# Fitting a nanobody to a strand, a loop and a helix

How can one binder satisfy exposed backbone, hydrophobic side chains and charges of both signs at once? That is the problem posed by this site on a trafficking protein particle complex subunit, where a strand runs into a polar loop beside a helix.

Target sequence: MSLIGQGSNYYFVIVGKSDNPIFELEYTTKSTEKSSENRNLSQFIAHSSLDLIDESSFSANNSNMYLKVIDKFNEYYVTAFVCASSTVKFLLLHDANKIEDASLRAFFTDIYEIYCKFTLNTFYELHTPIRSSVFEKKALALAKKYLP

Starting nanobody: QVQLQESGGGLVQAGGSLRLSCAASGRTSSLLTMGWFRQAPGKEREFVAAIFLSDGDTKYVDSVKGRFTISRDNSKNTVYLEMNSLKPEDTAVYYCGAMQFRLQNFTDPELYEYWGQGTQVTVSS

Folding the sequences together gives this model.
């Protein structure tokens, strides 16, 4: 009960075909503690989890891009989403047991939708960093909607 | 939820120094980015400096690099802008902004969730 009300730290990354970050978002809902020294660790954990995506994708059917939790590191979980026809990977680092699977699935599904719409932009080169304020505003709105 | 209050502005001669403060109150543990922006008359609000609370990294607009330093005092939830070697073109209202996110486009004022009221800095020639 108390853990549900304390808030969490989140690190979200979209990774391109060369395992390069093309979009990064840090978000916190904590109300009583300051975040510190999380970014480098979050980047390390997310990058280290990429090999596990290949294992999870191999065992998943082609209609299920949502891979669920693919890695655990101390109190953190890494949840992944991969398009079956794409080398783009979506990863969320979050606190263990603080977010429902339905919320995670919805977050990834909606993030994927805005990403796909963004890639139809004739000026955007796939697998390069996303520099759009419009994309960022939509992403942070989804984070606020689904990540407690 | 979060309130920001700037202080430390004023009139200073070219070449002089000022220290701006931005005191954050409320749920300050939810902040990941704090920054300084400035707006001269007839111009858009422009980025000056940012500090990222998840790793302490700092960023500056090129025109102030080497002259301005952003820093923080976690015990008071205060962010500072030390401004040295001030020029008349630094004259503006300086605003403190903050948000719960760390984003790639940290220089876009529209992404900041909280703002102070601003403090005037005037640099005389």
């Amino acid at each position: 009960m108390s853990l549900i009300g304390q808030g969490s730290n989140y690190y979200f990354v979209i990774v391109g075909k060369s395992d390069n970050p093309i979009f990064e978002l840090e978000y916190t809902t904590k109300s009583t503690e300051k975040s510190s020294e999380n970014r480098n660790l979050s980047q390390f954990i997310a990058h280290s989890s990429l090999d596990l995506i290949d294992e999870s994708s191999f065992s998943a059917n082609n209609s299920n891009m949502y891979l669920k939790v693919i890695d655990k590191f101390n109190e953190y979980y890494v949840t992944a989403f991969v398009c079956a026809s794409s080398t783009v990977k979506f990863l969320l680092l979050h606190d263990a047991n603080k977010i429902e699977d339905a919320s995670l699935r919805a977050f990834f599904t909606d993030i994927y939708e805005i990403y796909c719409k963004f890639t139809l932009n004739t000026f955007y080169e796939l697998h390069t960093p996303i520099r759009s304020s419009v994309f960022e505003k939509k992403a942070l709105a989804l984070a606020k909607k689904y990540l407690p | 939820q979060v309130q920001l209050q700037e202080s430390g502005g004023g009139l200073v001669q070219a070449g002089g120094s000022l220290r701006l403060s931005c005191a954050a109150s409320g749920r300050t543990s939810s902040l990941l980015t704090m920054g300084w922006f400035r707006q001269a008359p007839g111009k858009e609000r422009e980025f000056v400096a940012a500090i990222f609370l998840s790793d302490g990294d700092t960023k500056y607009v090129d025109s102030v690099k080497g002259r301005f330093t952003i820093s923080r005092d976690n015990s008071k939830n205060t962010v500072y802008l030390e401004m040295n070697s001030l020029k008349p073109e630094d004259t503006a209202v300086y605003y403190c902004g903050a948000m719960q996110f760390r984003l790639q486009n940290f220089t876009d004022p529209e992404l900041y969730e909280y703002w102070g009221q601003g403090t005037q800095v005037t640099v005389s020639s």

Numbering runs sequentially along each chain and follows no antibody scheme. All structures and outcomes here come from computation, not from measurement. Each variant is built on the best design so far, the incumbent, and compared with it.

## S29D

Binder S29, in CDR1, hydrogen-bonds to the target backbone from K30 to E33 and rests against T32, E33 and K34. Under S29D, the interface is predicted to become much weaker. No reliable binding arrangement emerges, perhaps because aspartate cannot donate hydrogen bonds as the hydroxyl does and brings negative charge near target E33.

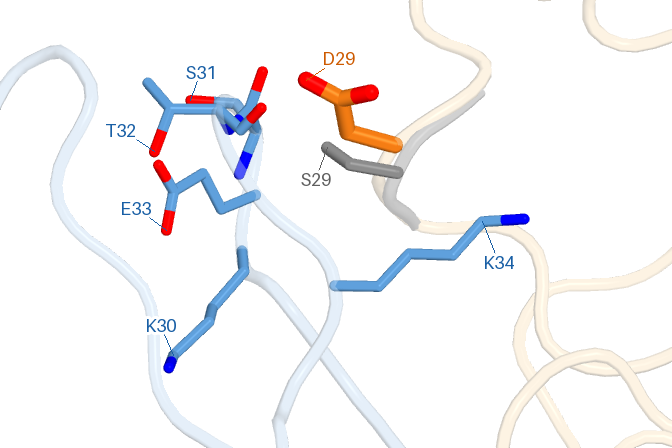
S29D, with the old side chain gray, the new one orange and target residues K30 to K34 blue. Here and below, any dashes link polar atoms that lie close in one sampled model; the description keeps to bonds found in a majority of the models.

## S30G and L103S

Binder S30 pairs its backbone with target K30, while L103, in CDR3, lies against target L25 and E136. Together, these edits presumably make the binder far inferior to the incumbent. Its placement becomes uncertain. Glycine may loosen CDR1 and serine gives up hydrophobic surface, but the effects cannot be separated.

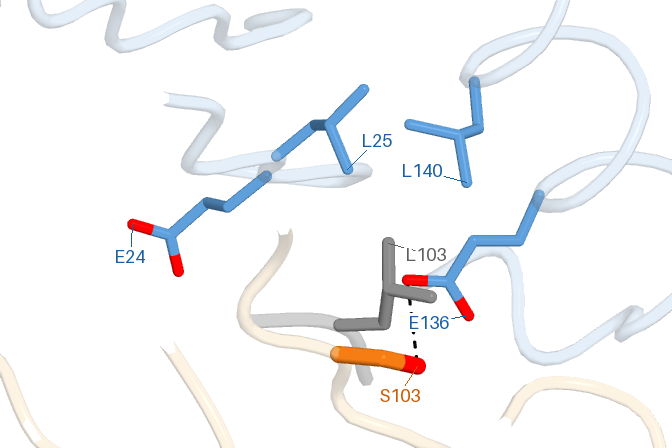
L103S beside target E24, L25, E136 and L140.

## S54M and F101L

Binder S54, in CDR2, hydrogen-bonds to target E26 and N38. F101, in CDR3, sits among target L25, Y27, L140 and K144. This variant's predicted affinity comes out far behind the incumbent's. No dependable contacts can be assigned. Leucine may underfill the space between strand and helix, or methionine may fit poorly at a polar position.

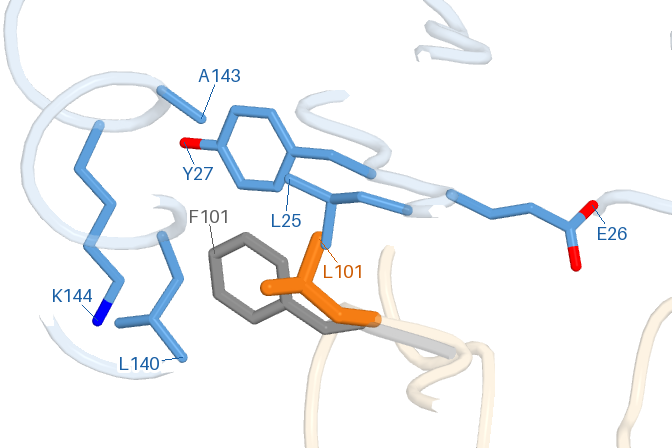
F101L overlaid on the earlier pose, with target L25, Y27, L140 and K144.

## E113K

Binder E113, in CDR3, forms a salt bridge with target K144. Should E113K be made, recognition of the target is expected to deteriorate sharply. The modelled complex is unreliable, plausibly because an attractive pair becomes two repelling lysines.

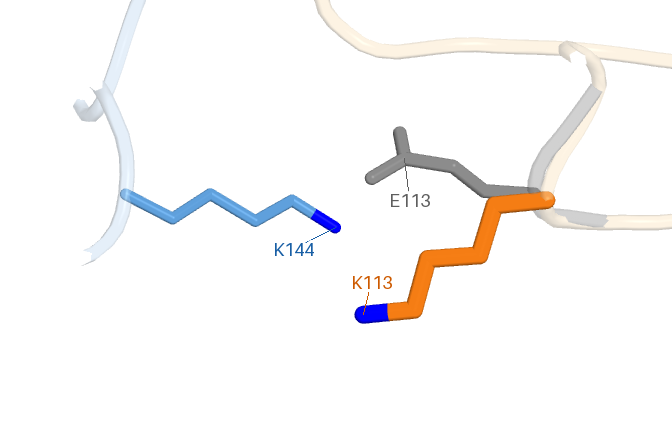
E113K overlaid on the earlier pose, with target K144.

## R102N

Binder R102, in CDR3, holds target E26 through a backbone hydrogen bond and a salt bridge, while lying against the like-charged target R39. If R102N is introduced, the computed verdict is severe impairment. The binder finds no convincing position. Asparagine is short and neutral, so losing the salt bridge probably outweighs any relief from repulsion.

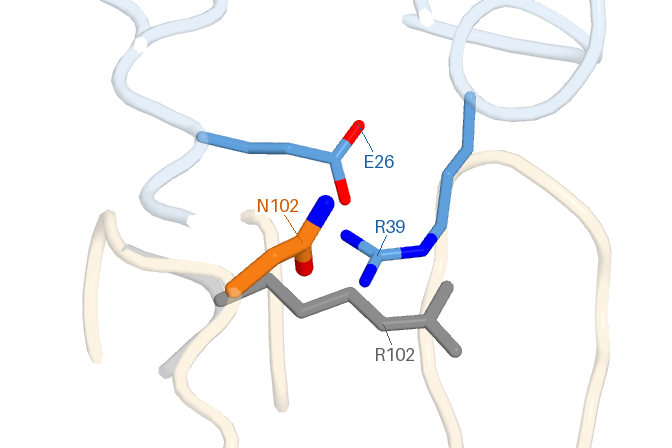
R102N overlaid on the earlier pose, with target E26 and R39.

## S29E

This edit replaces the binder serine that hydrogen-bonds along the target backbone from K30 to E33. Under S29E, the modelled interface becomes weaker. The new contacts are uncertain, but glutamate likely shares aspartate's difficulty as a charged group with no hydrogen to donate. Why its penalty is milder is unclear.

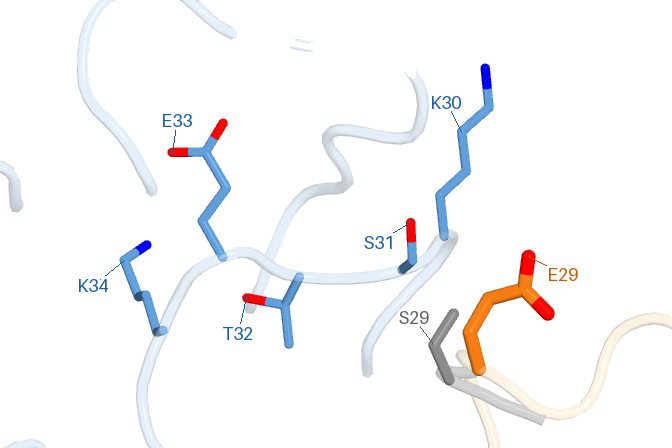
S29E beside target residues K30 to K34.

## L32H

Binder L32, in CDR1, lies across the target strand at E26, Y27 and T28. L32H is predicted to leave the binder far inferior to the incumbent. No trustworthy arrangement results. A flat, polar imidazole may be a poor substitute for leucine's branched hydrocarbon on this surface.

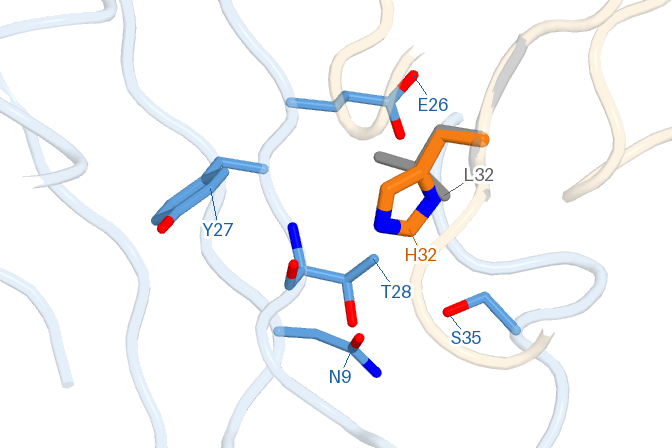
L32H overlaid on the earlier pose, with target E26, Y27 and T28.

## T28A and Q104E

The binder's own T28, in CDR1, has no consistent target contact, and its Q104, in CDR3, bonds through its backbone to target E136. This variant's predicted affinity comes out ahead, and both edits are carried forward in a new incumbent.

E104 forms a salt bridge with target R131. Meanwhile, binder S54 loses its hydrogen bond to target E26, and binder N105 loses its backbone bond to target E136. The new charge pair is a plausible source of the gain, although neither edit is tested alone.

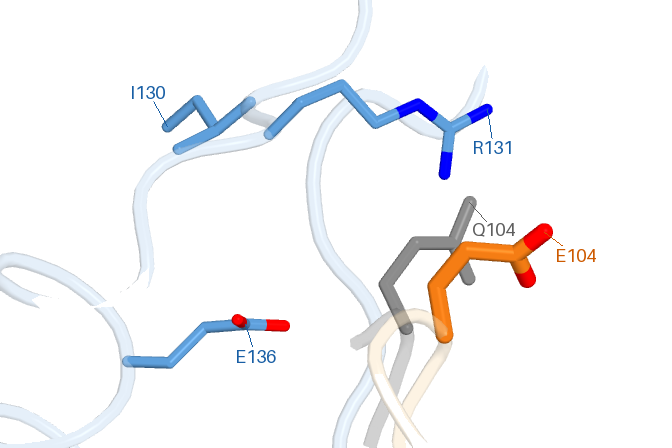
Q104E beside target I130, R131 and E136.

## Q100L

Binder Q100, in CDR3, leans on target Y27 and bonds to the backbone of target T28 through both its backbone and its side chain. With Q100L, predicted recognition deteriorates greatly. The binding geometry becomes doubtful. Leucine offers similar bulk but no amide, which suggests that the side-chain hydrogen bond matters.

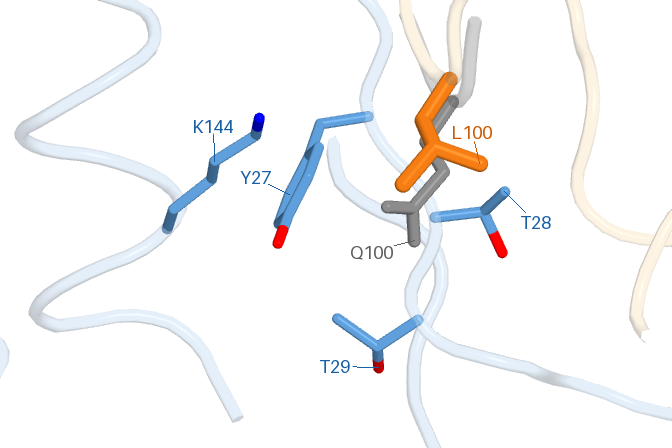
Q100L beside target Y27, T28, T29 and K144.

## L32Y and L111T

Binder L32 covers target E26 to T28, and L111, in CDR3, now rests on the target helix at E136 and K137. If both edits are introduced, the computed verdict is heavy impairment. No clear docking position emerges. Tyrosine may crowd the strand, threonine may cover too little of the helix, or both.

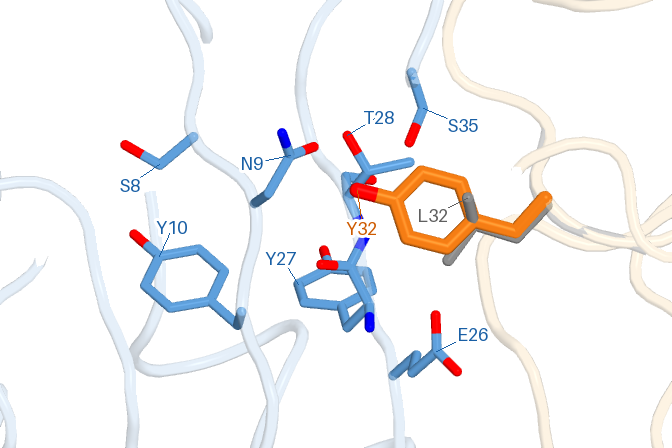
L32Y overlaid on the earlier pose, with target N9, Y10 and E26 to T28.

## S54E

In the incumbent, binder S54 only grazes target E26, S35 and E37. Under S54E, the interface is predicted to become much weaker. The variant cannot be placed reliably, possibly because a larger, acidic side chain arrives beside target glutamates. A position with little contact is not necessarily free to change.

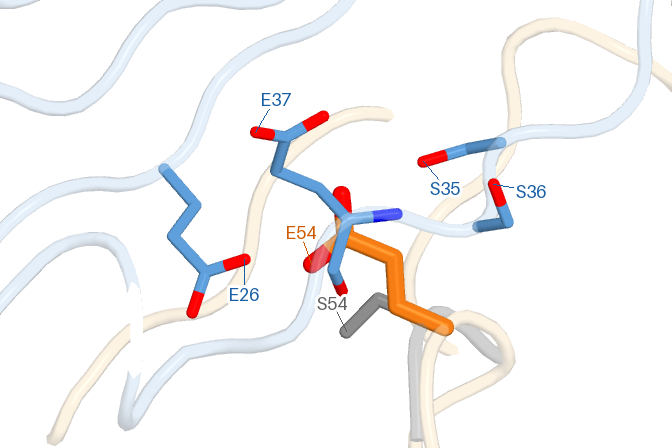
S54E overlaid on the earlier pose, with target E26, S35, S36 and E37.

## L32Y and E113R

Binder L32 contacts the target strand from E26 to T28, while E113 pairs with target K144. These edits are expected to make the binder far inferior to the incumbent. Its contacts cannot be trusted. Arginine repeats the charge reversal of E113K, and tyrosine again puts a ring in place of leucine, so either could be responsible.

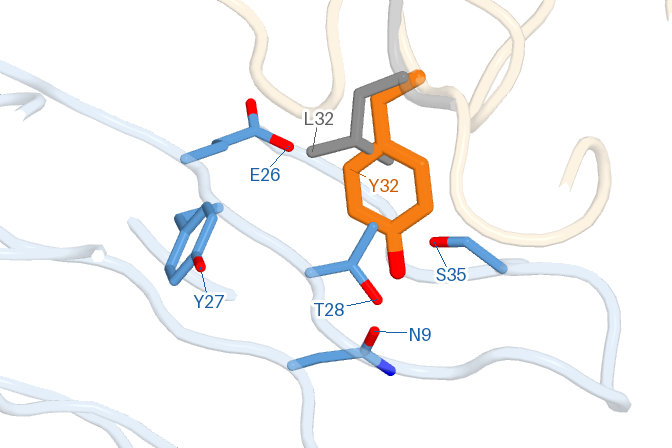
L32Y overlaid on the earlier pose, with target N9, E26 to T28 and S35.

## R102D

Binder R102 still forms its salt bridge with target E26, next to target R39. The computed affinity of the R102D variant falls far behind the incumbent's. No credible complex results. Aspartate might in principle attract R39, but it would also face E26. Taken with R102N, this suggests that arginine's reach and its pairing with E26 matter more.

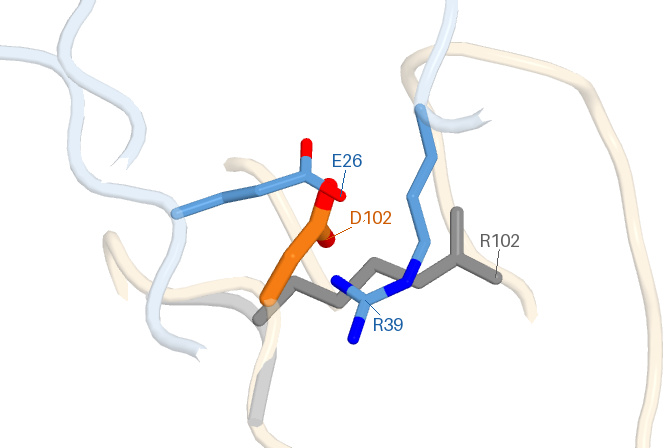
R102D overlaid on the earlier pose, with target E26 and R39.

## F101W and L111F

Binder F101 nestles among target L25, Y27, L140 and K144, and L111 meets target E136 and K137. Should both edits be made, recognition is predicted to deteriorate markedly. The binder's position is left in doubt. Both side chains stay hydrophobic but grow, so crowding at either site is a reasonable guess.

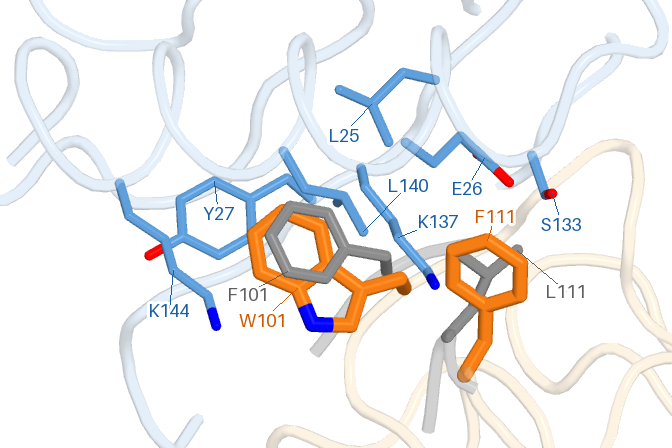
F101W and L111F beside target L25, Y27, K137, L140 and K144.

## S30T

Binder S30, in CDR1, now only brushes target T28 and K30. If S30T is introduced, the computed verdict is a large improvement, and the edit is carried forward in a new incumbent.

T30 settles against target T29 and K30. Its neighbor S29 trades side-chain hydrogen bonds to the backbone of target S31 and T32 for packing against S31 and bonds from its own backbone to T32. Binder L103 loses contact with target L25. Threonine keeps the hydroxyl and adds a methyl group, which probably fills a small gap, while its branching may steady CDR1.

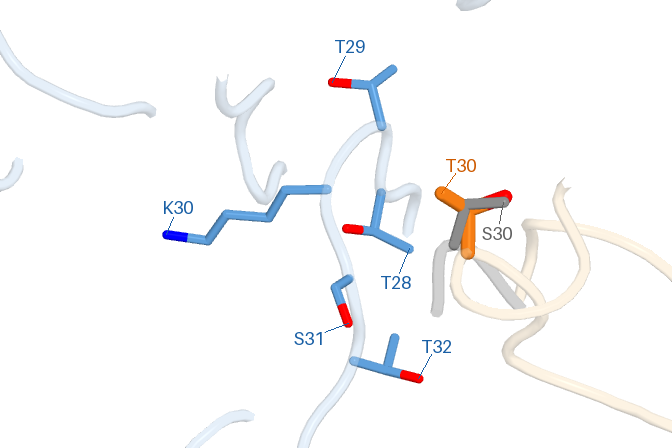
S30T beside target residues T28 to T32.

## S29M and E113Q

Binder S29 now touches target S31 and bonds through its backbone to target T32, while E113 pairs with target K144. Under these edits, the modelled interface becomes much weaker. M29 keeps the S31 contact but loses the T32 bonds, and neutral Q113 scarcely reaches K144. Either loss could explain the decline, and both fit earlier variants at these positions.

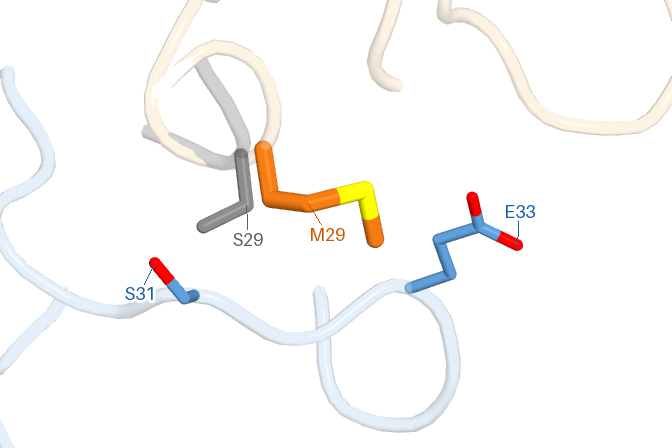
S29M beside target S31 and E33.

## L103Y and L111P

Binder L103 rests on target E136, and L111 on target E136, K137 and L140. These edits are predicted to make the binder far inferior to the incumbent. Y103 reaches both E136 and L140, but P111 keeps only a glancing contact with L140. In CDR1, S29 loses its bonds to target T32, and T30 no longer sits against target T29. Proline may distort CDR3, or tyrosine may shift the binder, disturbing distant contacts.

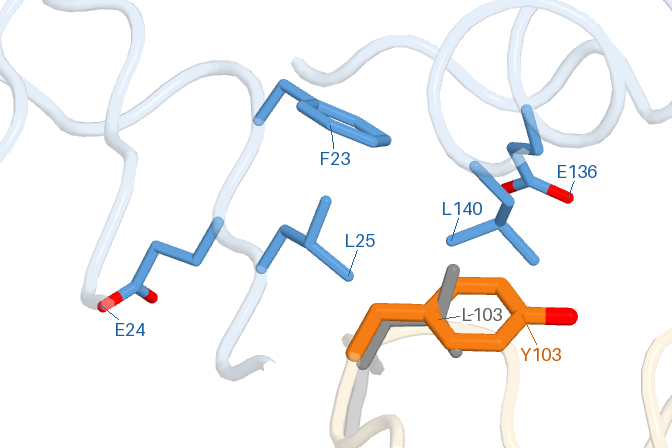
L103Y beside target F23, E24, L25, E136 and L140.

## The final design

The best design carries T28A, S30T and Q104E. It is predicted to bind far better than the starting nanobody, and its interface is modelled with confidence.

Final sequence: QVQLQESGGGLVQAGGSLRLSCAASGRASTLLTMGWFRQAPGKEREFVAAIFLSDGDTKYVDSVKGRFTISRDNSKNTVYLEMNSLKPEDTAVYYCGAMQFRLENFTDPELYEYWGQGTQVTVSS

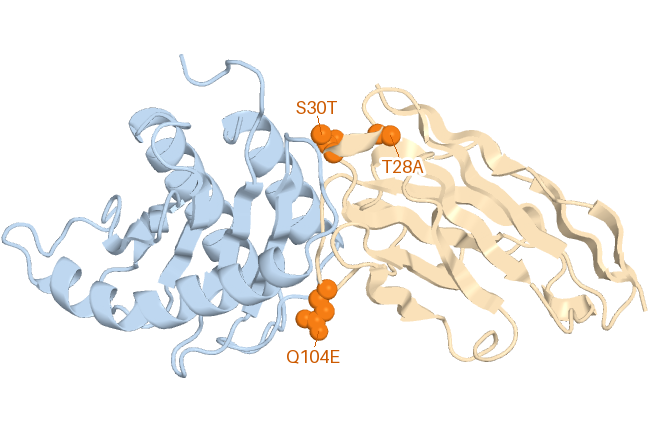
The whole final complex, with the target pale blue, the binder pale orange and the side chains changed by T28A, S30T and Q104E as orange spheres.

## What this target wants from a binder

Along the target strand, the predictions favor backbone pairing supported by well-matched side chains. Binder Q100 offers an amide to the backbone of target T28, R102 extends a positive charge to target E26, and L32 supplies an aliphatic surface.

At the target helix, they favor an acid at binder position 113, facing target K144. Binder F101, L103 and L111 provide packing and appear best retained, although each is only changed alongside another edit. Binder E104 is favored together with A28, but its role is uncertain: in the final model it lies near the like-charged target E24, without the salt bridge to target R131.

At the target loop, they favor small, neutral, polar residues, with serine at binder position 29 and threonine at 30.

The predictions argue against acids at binder positions 29, 54 and 102, positive charge at 113, rings at 32, and removing the amide at 100 or the charge at 102. They favor keeping the existing polar partnerships and adding a little packing where contact is loose.